# Mutating an antibody Fv against a bacterial acyl-CoA hydrolase

Target, a bacterial acyl-CoA hydrolase: MNDSPDPRTCLPAHRQPELRVMPMPADLNPEGNVFGGWIMSMVDIAGAIPAHRRARSRVATVAVNSFAFRQPVSVGDLVSFYAEVVATGRSSVTVDVEVYAERDLENPVVVKVTEARLTYVALDEHGRKQLVPPASPAAPERPAPPSHS

Starting Fv, with heavy (H:) and light (L:) chains each numbered sequentially: VH: DVQLQESGPSLVKPSQTLSLTCSVTGDSVADGFWSWIRKFPGNRLEYMGYVGDNGSLNYNPSLKSRISITRDTSKNQYYLDLNSVTTEDTATYYCANLPDGYWGQGTLVTVSA VL: DIVLTQSPATLSVTPGNSVSLSCRASQSVFYFLHWYQQKSHESPRLLIKAVSERVSGIPSRFSGSGSGTDFTLSINSVETEDFGMYFCQQSFGEPPTFGGGTKLEIK

Here is the predicted structure of the unmutated complex.
């Protein structure tokens, strides 16, 4: 019966998550759902990984351009965080983060939990803003047009 | 050593356009996020908008119909235009790079007949 | 818009004593909360970013704490140079917003 929107989906094909974790009991509210602060922290870490790779340096979060909770996360969920660079400025990297929960080992169901867009700035060893290096010529630029997706 | 300096008129008549310039030294306006913030009498601060290092624009929705932020990378300056001002736009206007914590000294603009 | 409410509006303190300044958000801003100082006739100065991360060059007597909706700036052993305005700013929601400020003045 699909009287309400069906949240079920698939994990992104041909992509590796930046993080794949199960929430610990300390991460849960009294109803057994994960606190939103935990998800925000994991999103921030997950987004920083490709930002760090692209910048070839430390990065710091300077903006959360959008953030949407779509579904709760519960104990027993396996939570996967996918992150992708979608834009670069001269000293900044913008990343989309998608979060999925896998539940029920016997009858696996995947739901999208969170979508976010974050902007990071590249930092030198003293914590000062620095330029993002040019993109590698060997790297494909297929993700460049995701700003329309 | 980054410095920002506002310049422009101190007095503007109602219904005119308020135009300000921020001159930046020690950093490039092509890099980072360059904002305008204003401080009303009574110490209330309002974020107005920014121009980003990828050319993106972000405006406070409350001002979106009246505001324009532009930049000139050859002069290393960025600009505020606020159309159709009223006396309620009287404020000290700051240019700022919020993520890095750099602010100009501010310029008082009075809107009166 | 996310409203930041600072209290008290004015705080009178004798140098050497410690104070705490409050900032409350109308909805969670998680850890995207920052603190500024502005002395008379000076530019605003970023003190603390991301709740508790002191900016380079800021004295250790300044510290920040909190999460979600409730945040505190603490100044241990206030010095005469610390008097002025303090405001919080959030960078989670768009547009970014500022608190109404707390004036720290000599008692």
């Amino acid at each position: 019966m699909n009287d309400s929107p069906d949240p079920r989906t698939c994990l992104p094909a041909h992509r590796q998550p930046e993080l794949r974790v199960m929430p610990m009991p300390a991460d849960l509210n009294p109803e057994g759902n994960v606190f939103g602060g935990w998800i925000m922290s994991m999103v921030d870490i997950a987004g920083a990984i490709p930002a760090h790779r692209r910048a070839r340096s430390r990065v710091a979060t300077v903006a959360v351009n959008s953030f949407a909770f779509r579904q709760p996360v519960s104990v027993g969920d396996l939570v996967s965080f996918y992150a992708e660079v979608v834009a670069t400025g001269r000293s900044s990297v913008t990343v989309d983060v998608e979060v999925y929960a896998e539940r029920d080992l016997e009858n696996p169901v995947v739901v999208k939990v969170t979508e976010a867009r974050l902007t990071y700035v590249a930092l030198d060893e003293h914590g000062r803003k620095q330029l993002v290096p040019p993109a590698s010529p060997a790297a494909p630029e297929r993700p460049a047009p995701p700003s329309h997706s | 050593d980054v410095q920002l300096q506002e310049s422009g008129p101190s007095l503007v008549k109602p219904s005119q356009t308020l135009s300000l310039t921020c001159s930046v030294t020690g950093d490039s306006v092509a890099d980072g996020f360059w904002s305008w913030i204003r401080k009303f009498p009574g110490n209330r601060l309002e974020y107005m908008g920014y121009v980003g290092d990828n050319g993106s624009l972000n405006y406070n929705p409350s001002l979106k119909s009246r505001i324009s932020i532009t930049r000139d990378t050859s002069k290393n300056q960025y600009y505020l235009d606020l159309n159709s001002v009223t006396t309620e736009d009287t404020a000290t206007y700051y240019c700022a790079n919020l993520p890095d914590g750099y602010w100009g000294q501010g310029t008082l603009v009075t809107v009166s007949a | 818009d996310i409203v930041l409410t600072q209290s008290p509006a004015t705080l009178s303190v004798t140098p050497g004593n410690s104070v705490s300044l409050s900032c409350r958000a109308s909805q969670s801003v998680f850890y995207f909360l920052h603190w500024y100082q502005q002395k008379s006739h000076e530019s605003p100065r970023l003190l603390i970013k991301a709740v508790s991360e002191r900016v380079s060059g800021i004295p250790s007597r300044f510290s920040g704490s909190g999460s979600g909706t409730d945040f505190t700036l603490s100044i241990n052993s206030v010095e005469t140079e610390d008097f002025g305005m303090y405001f919080c700013q959030q960078s989670f929601g768009e547009p970014p917003t500022f608190g109404g400020g707390t004036k720290l003045e000599i008692k």

All structures and binding outcomes here are computed predictions, not assay measurements.

## Step 1: H:G32A

H:G32A added a methyl group in CDR-H1, where the glycine only grazed Ser91 and Lys129 of the target (whose residues carry no prefix). It left a much stronger predicted binder, which became the current lead. H:Ala32 packed against Lys129, while neighbouring H:Asp31 gained a backbone hydrogen bond to Ser91 and contact with Leu131. Alanine probably both filled a small gap and steadied the loop.

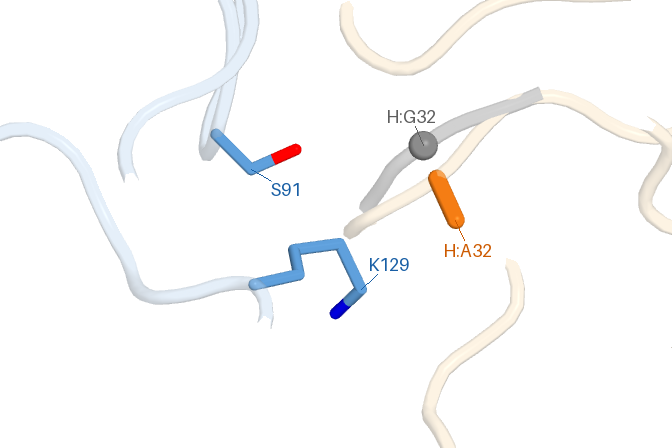
H:G32A beside Ser91 and Lys129, with the old side chain gray, the new one orange and target residues blue. These views use one predicted model apiece and draw its polar contacts as dashes; the text follows the consensus of the predictions, so the two can differ.

## Step 2: H:F33S and L:Y31F

H:Phe33 in CDR-H1 lay against Ser92, and L:Tyr31 in CDR-L1 packed on helical Ser41 and Asp44, hydrogen-bonding to the latter. The double variant was predicted to bind far less tightly than the current lead. No reliable pose emerged. Losing the heavy-chain ring, the light-chain hydroxyl or both could have been responsible.

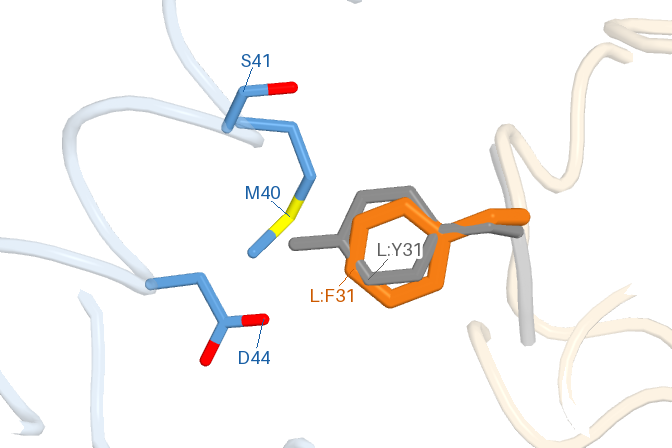
L:Y31F, overlaid on the earlier pose, with Met40, Ser41 and Asp44.

## Step 3: L:F92Y

L:Phe92 in CDR-L3 sat against Met40, Val64 and Phe67. In the model, L:F92Y appeared to compromise binding and was dropped. Tyrosine kept Val64 and Phe67 but lost Met40, suggesting that this greasy patch accommodated a polar hydroxyl poorly.

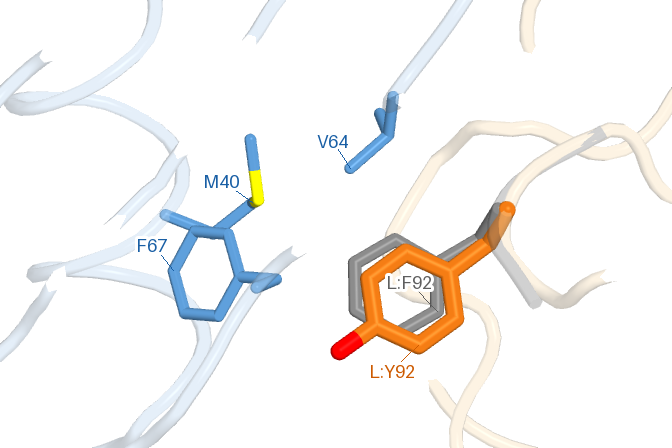
L:F92Y with Met40, Val64 and Phe67.

## Step 4: L:Y31I and L:S91V

These mutations replaced the tyrosine bonded to Asp44 and a CDR-L3 serine that only brushed Val64. Together they severely impaired predicted binding. L:Ile31 scarcely reached Asp44, L:Val91 added no packing, and CDR-H2 lost hydrogen bonds to Thr88 and Arg90. I suspect the missing tyrosine hydroxyl, though the pairing leaves that unproven.

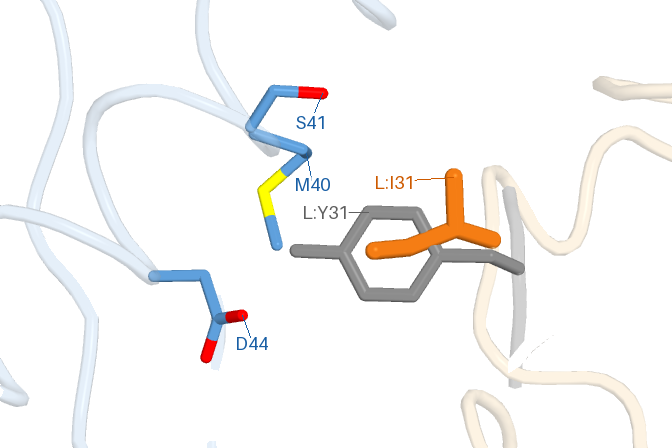
L:Y31I with Met40, Ser41 and Asp44.

## Step 5: H:A32G and L:G93Q

The alanine packed on Lys129 reverted to glycine, while L:Gly93 in CDR-L3, which had no steady target contact, became glutamine. The modelled variant was seemingly a much weaker binder. The glutamine found no partner, the Lys129 packing faded, and H:Asp31 let go of Ser91 and Leu131. This mirrored step 1, so the reversion was probably enough to explain the loss.

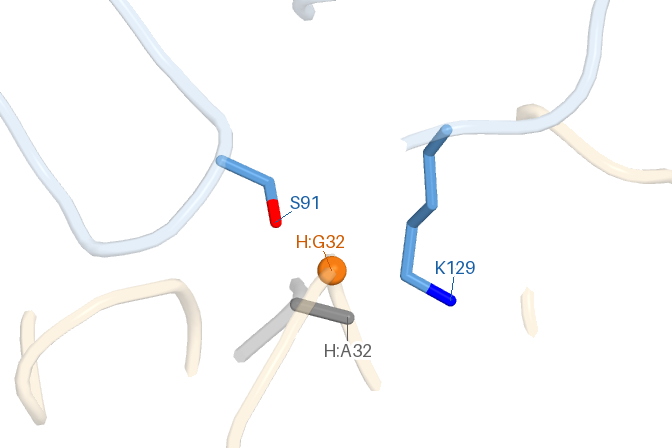
H:A32G with Ser91 and Lys129.

## Step 6: H:D27R

H:Asp27 in CDR-H1 formed a salt bridge with Lys129. Reversing its charge with H:D27R left a far weaker predicted binder, without a dependable pose. Arginine presumably turned attraction into repulsion beside these basic target loops.

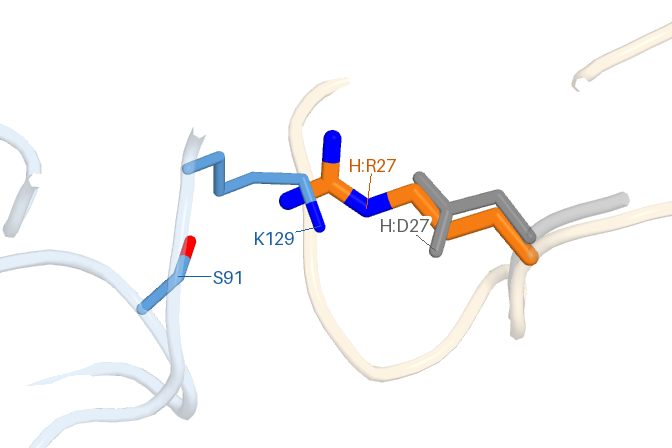
H:D27R, overlaid on the earlier pose, with Ser91 and Lys129.

## Step 7: H:D31N and L:F32G

H:Asp31 made a salt bridge with Arg90 besides its Ser91 and Leu131 contacts, and L:Phe32 in CDR-L1 covered Met40, Thr61 and Val64. The pair was predicted to bind far less tightly than the current lead. The model could not place the Fv with confidence. A charge and a large hydrophobic surface had gone at once, and their costs could not be separated.

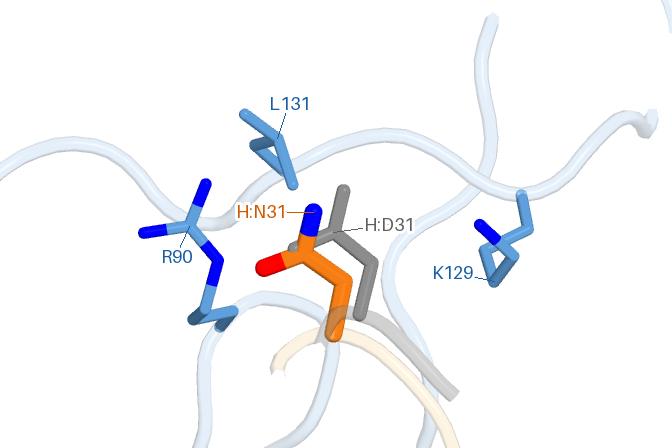
H:D31N, overlaid on the earlier pose, with Arg90, Lys129 and Leu131.

## Step 8: L:S28E and L:F30G

In CDR-L1, L:Ser28 had no lasting target contact, whereas L:Phe30 rested on Gly36, Gly37, Met40 and Phe69. The two mutations appeared to boost computed binding, and this variant became the current lead.

L:Gly30 hardly touched the target, but L:Glu28 hydrogen-bonded to the backbone of Gly36 and Gly37. Exposed amides at the start of a helix are good partners for a carboxylate, and removing the ring may have opened the way to them. H:Phe33 also gained packing on Val62 and Val121. Neither mutation was tested alone, so the credit belongs to the pair.

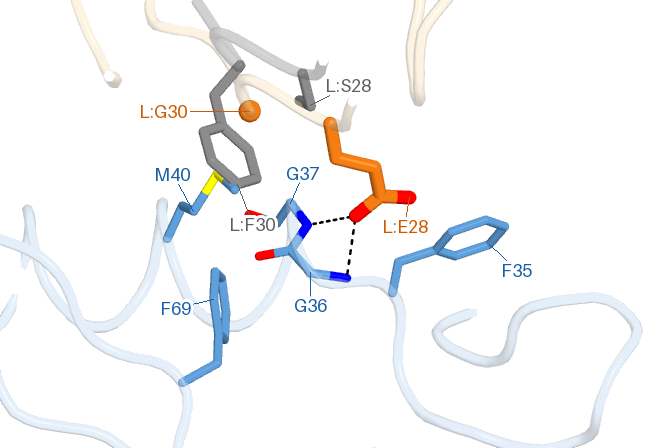
L:S28E and L:F30G with Phe35, Gly36, Gly37, Met40 and Phe69.

## Step 9: H:P99F

H:Pro99 in CDR-H3 touched only Val62, on a target strand. H:P99F improved predicted binding and was carried into the current lead. The phenyl ring kept Val62 and extended to Ala60, Val121 and Leu123, probably burying hydrophobic surface that proline was too short to cover.

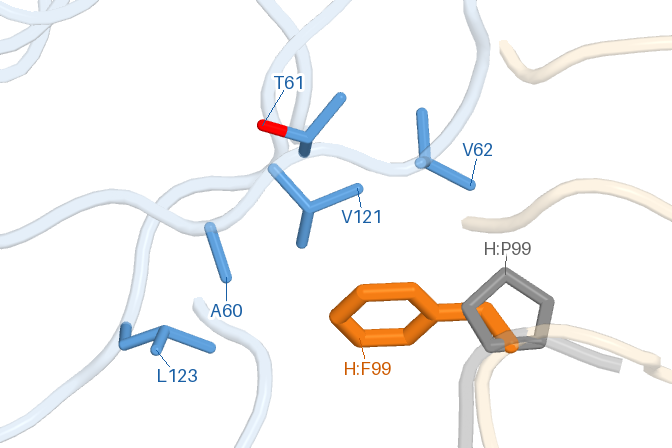
H:P99F with Ala60, Thr61, Val62, Val121 and Leu123.

## Step 10: H:D31S and L:G30L

Serine replaced the aspartate paired with Arg90, and leucine replaced the glycine skimming Gly37 and Met40. The modelled variant was seemingly a weaker binder and was set aside. H:Ser31 kept the backbone bond to Ser91 but lost the salt bridge and Leu131. L:Leu30 packed on Gly37, Met40 and Ser41, yet L:Glu28 lost its bond to Gly36. The added packing apparently did not repay these losses.

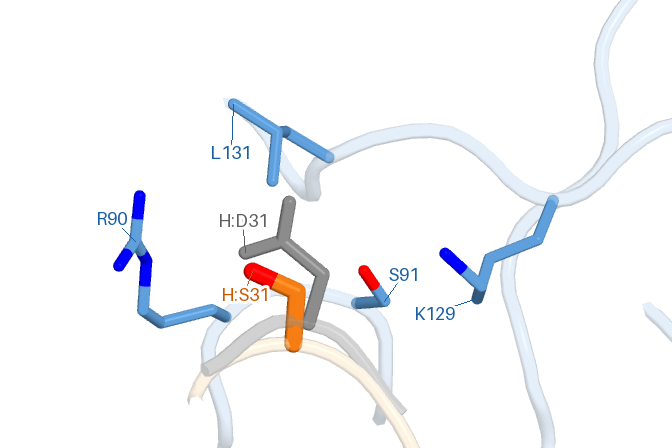
H:D31S with Arg90, Ser91, Lys129 and Leu131.

## Step 11: H:N54D

H:Asn54 in CDR-H2 hydrogen-bonded to the Thr88 backbone and packed on Gly89. H:N54D left a predicted binder about as good as the current lead, which was retained. The aspartate only skirted both residues, and H:Tyr50 lost its hydrogen bond to Asn65. Either these bonds contributed little, or extra negative charge near Arg90 offset their loss.

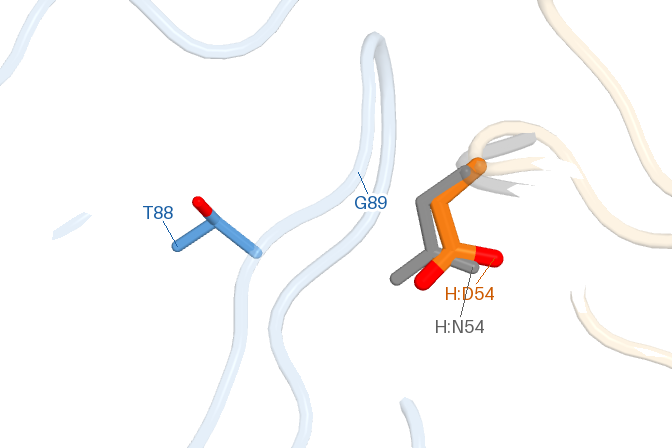
H:N54D with Thr88 and Gly89.

## Step 12: L:V29H

L:Val29 in CDR-L1 made only glancing contact with Met40. The L:V29H variant was expected to bind less tightly than the current lead. Histidine engaged Met40 no better, and L:Phe92 lost its packing on Phe69. The contacts explain little here, although valine may have supported the light-chain loops from within.

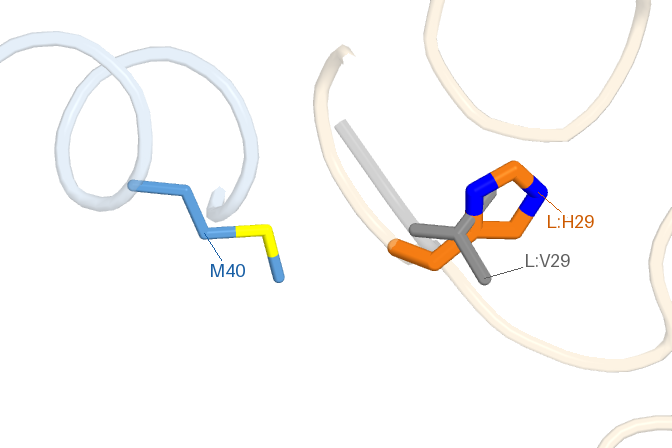
L:V29H with Met40.

## Step 13: H:D53Y and L:G30V

H:Asp53 in CDR-H2 packed on Gly89 and hydrogen-bonded to the backbone from Arg90 to Ser92 and to both serine side chains. L:Gly30 lay lightly against Gly37 and Met40. In the prediction, these mutations appeared to compromise binding severely, and no convincing pose remained. A bulky tyrosine could hardly reproduce the aspartate's compact network, though valine may also have crowded the helix.

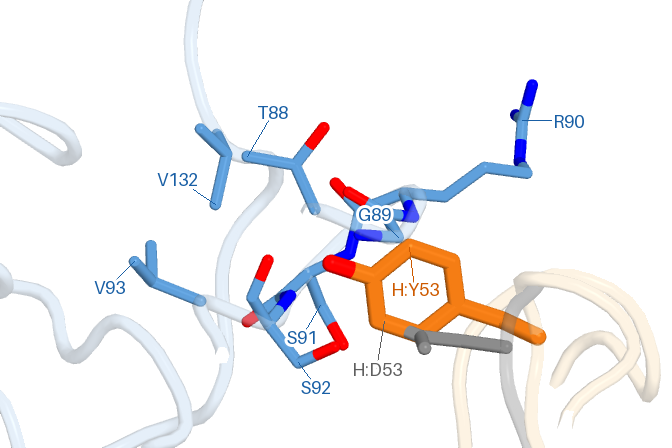
H:D53Y, overlaid on the earlier pose, with Thr88, Gly89, Arg90, Ser91 and Ser92.

## Step 14: L:F32V

In the current lead, L:Phe32 packed on Asp44, Thr61 and Val64. Introduced alone, L:F32V greatly impaired predicted binding. Valine held no steady target contact, and L:Phe92 lost Val64 too. The ring probably supplied the reach to span helix and strand while bracing its aromatic neighbour.

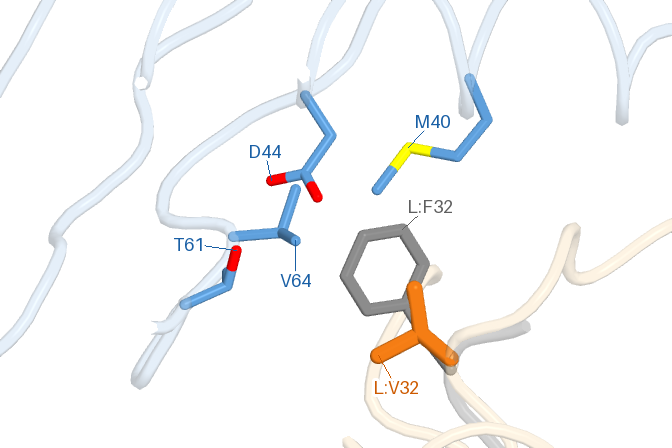
L:F32V with Met40, Asp44, Thr61 and Val64.

## Step 15: L:F92D

L:Phe92 by now contacted Met40, Val64, Phe67 and Phe69. Modelled with the target, L:F92D was seemingly a far weaker binder. Aspartate retained only Met40. As with tyrosine, polarity seemed unwelcome on this patch, and here the cost of a charge was likely compounded by losing the ring.

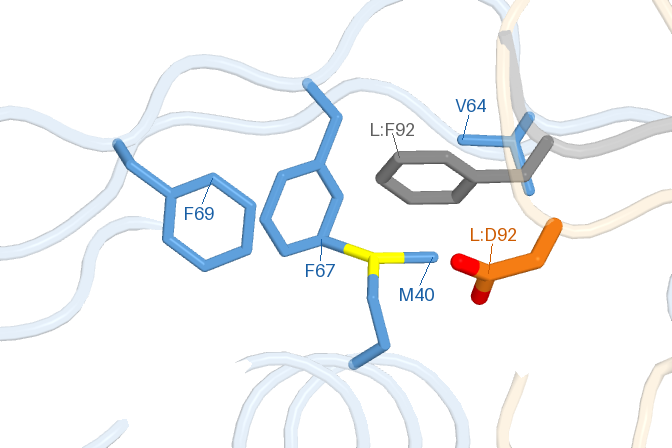
L:F92D with Met40, Val64, Phe67 and Phe69.

## Step 16: H:D27E and H:F33W

These mutations lengthened the acid paired with Lys129 and enlarged the ring lying on Val62, Ser92, Thr119 and Val121. They left a weaker predicted binder and were not kept. Glutamate preserved the salt bridge and H:Asp100 gained one to the same lysine, but tryptophan lost Thr119. H:Asp31 slipped off Leu131 and H:Ala32 off Lys129, suggesting that one or both larger side chains displaced CDR-H1.

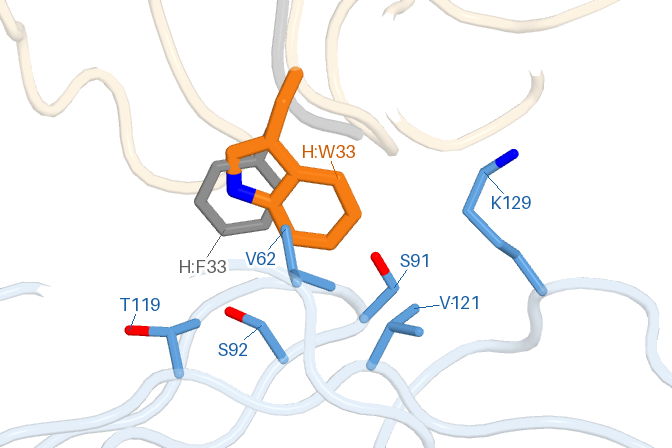
H:F33W with Val62, Ser92, Thr119 and Val121.

## The final design

The best design came from step 9 and carried H:G32A, H:P99F, L:S28E and L:F30G. It had a confidently modelled interface and was predicted to bind far better than the starting Fv.

Final sequence: VH: DVQLQESGPSLVKPSQTLSLTCSVTGDSVADAFWSWIRKFPGNRLEYMGYVGDNGSLNYNPSLKSRISITRDTSKNQYYLDLNSVTTEDTATYYCANLFDGYWGQGTLVTVSA VL: DIVLTQSPATLSVTPGNSVSLSCRASQEVGYFLHWYQQKSHESPRLLIKAVSERVSGIPSRFSGSGSGTDFTLSINSVETEDFGMYFCQQSFGEPPTFGGGTKLEIK

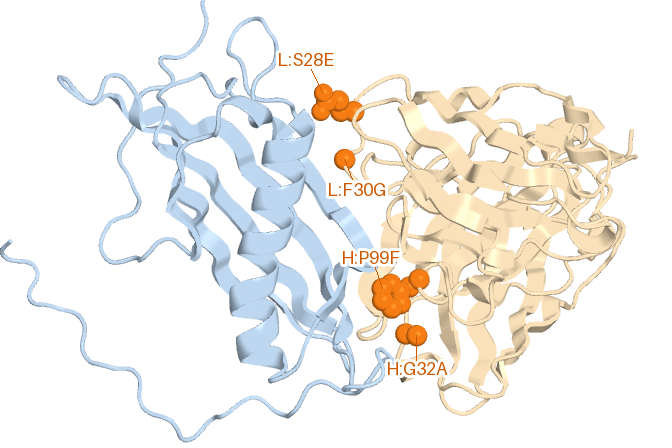
The final complex, with the target pale blue, the binder pale orange and side chains differing from the start as orange spheres.

## What this target wants

Against the target's basic loops, the predictions favor short acids: H:Asp27 for Lys129, H:Asp31 for Arg90 and H:Asp53 for the backbone and hydroxyls through Ser92. H:Ala32 suits this region better than glycine, while H:54 tolerates asparagine or aspartate.

On the hydrophobic surfaces they favor phenylalanine: H:Phe33 and H:Phe99 over Val62 and Val121, L:Phe32 over Thr61 and Val64, and L:Phe92 among Met40, Val64, Phe67 and Phe69. Along the helix they favor L:Tyr31 bonding to Asp44, and L:Glu28 combined with L:Gly30 at Gly36 and Gly37. The evidence for H:31, H:33, H:53, L:28, L:30 and L:31 comes only from paired mutations and is less certain.

The predictions argue against positive charge at H:27, polar groups at L:92, a small side chain at L:32 and histidine at L:29. Added bulk was most clearly rewarded at H:32 and H:99, where there seemed to be room to fill.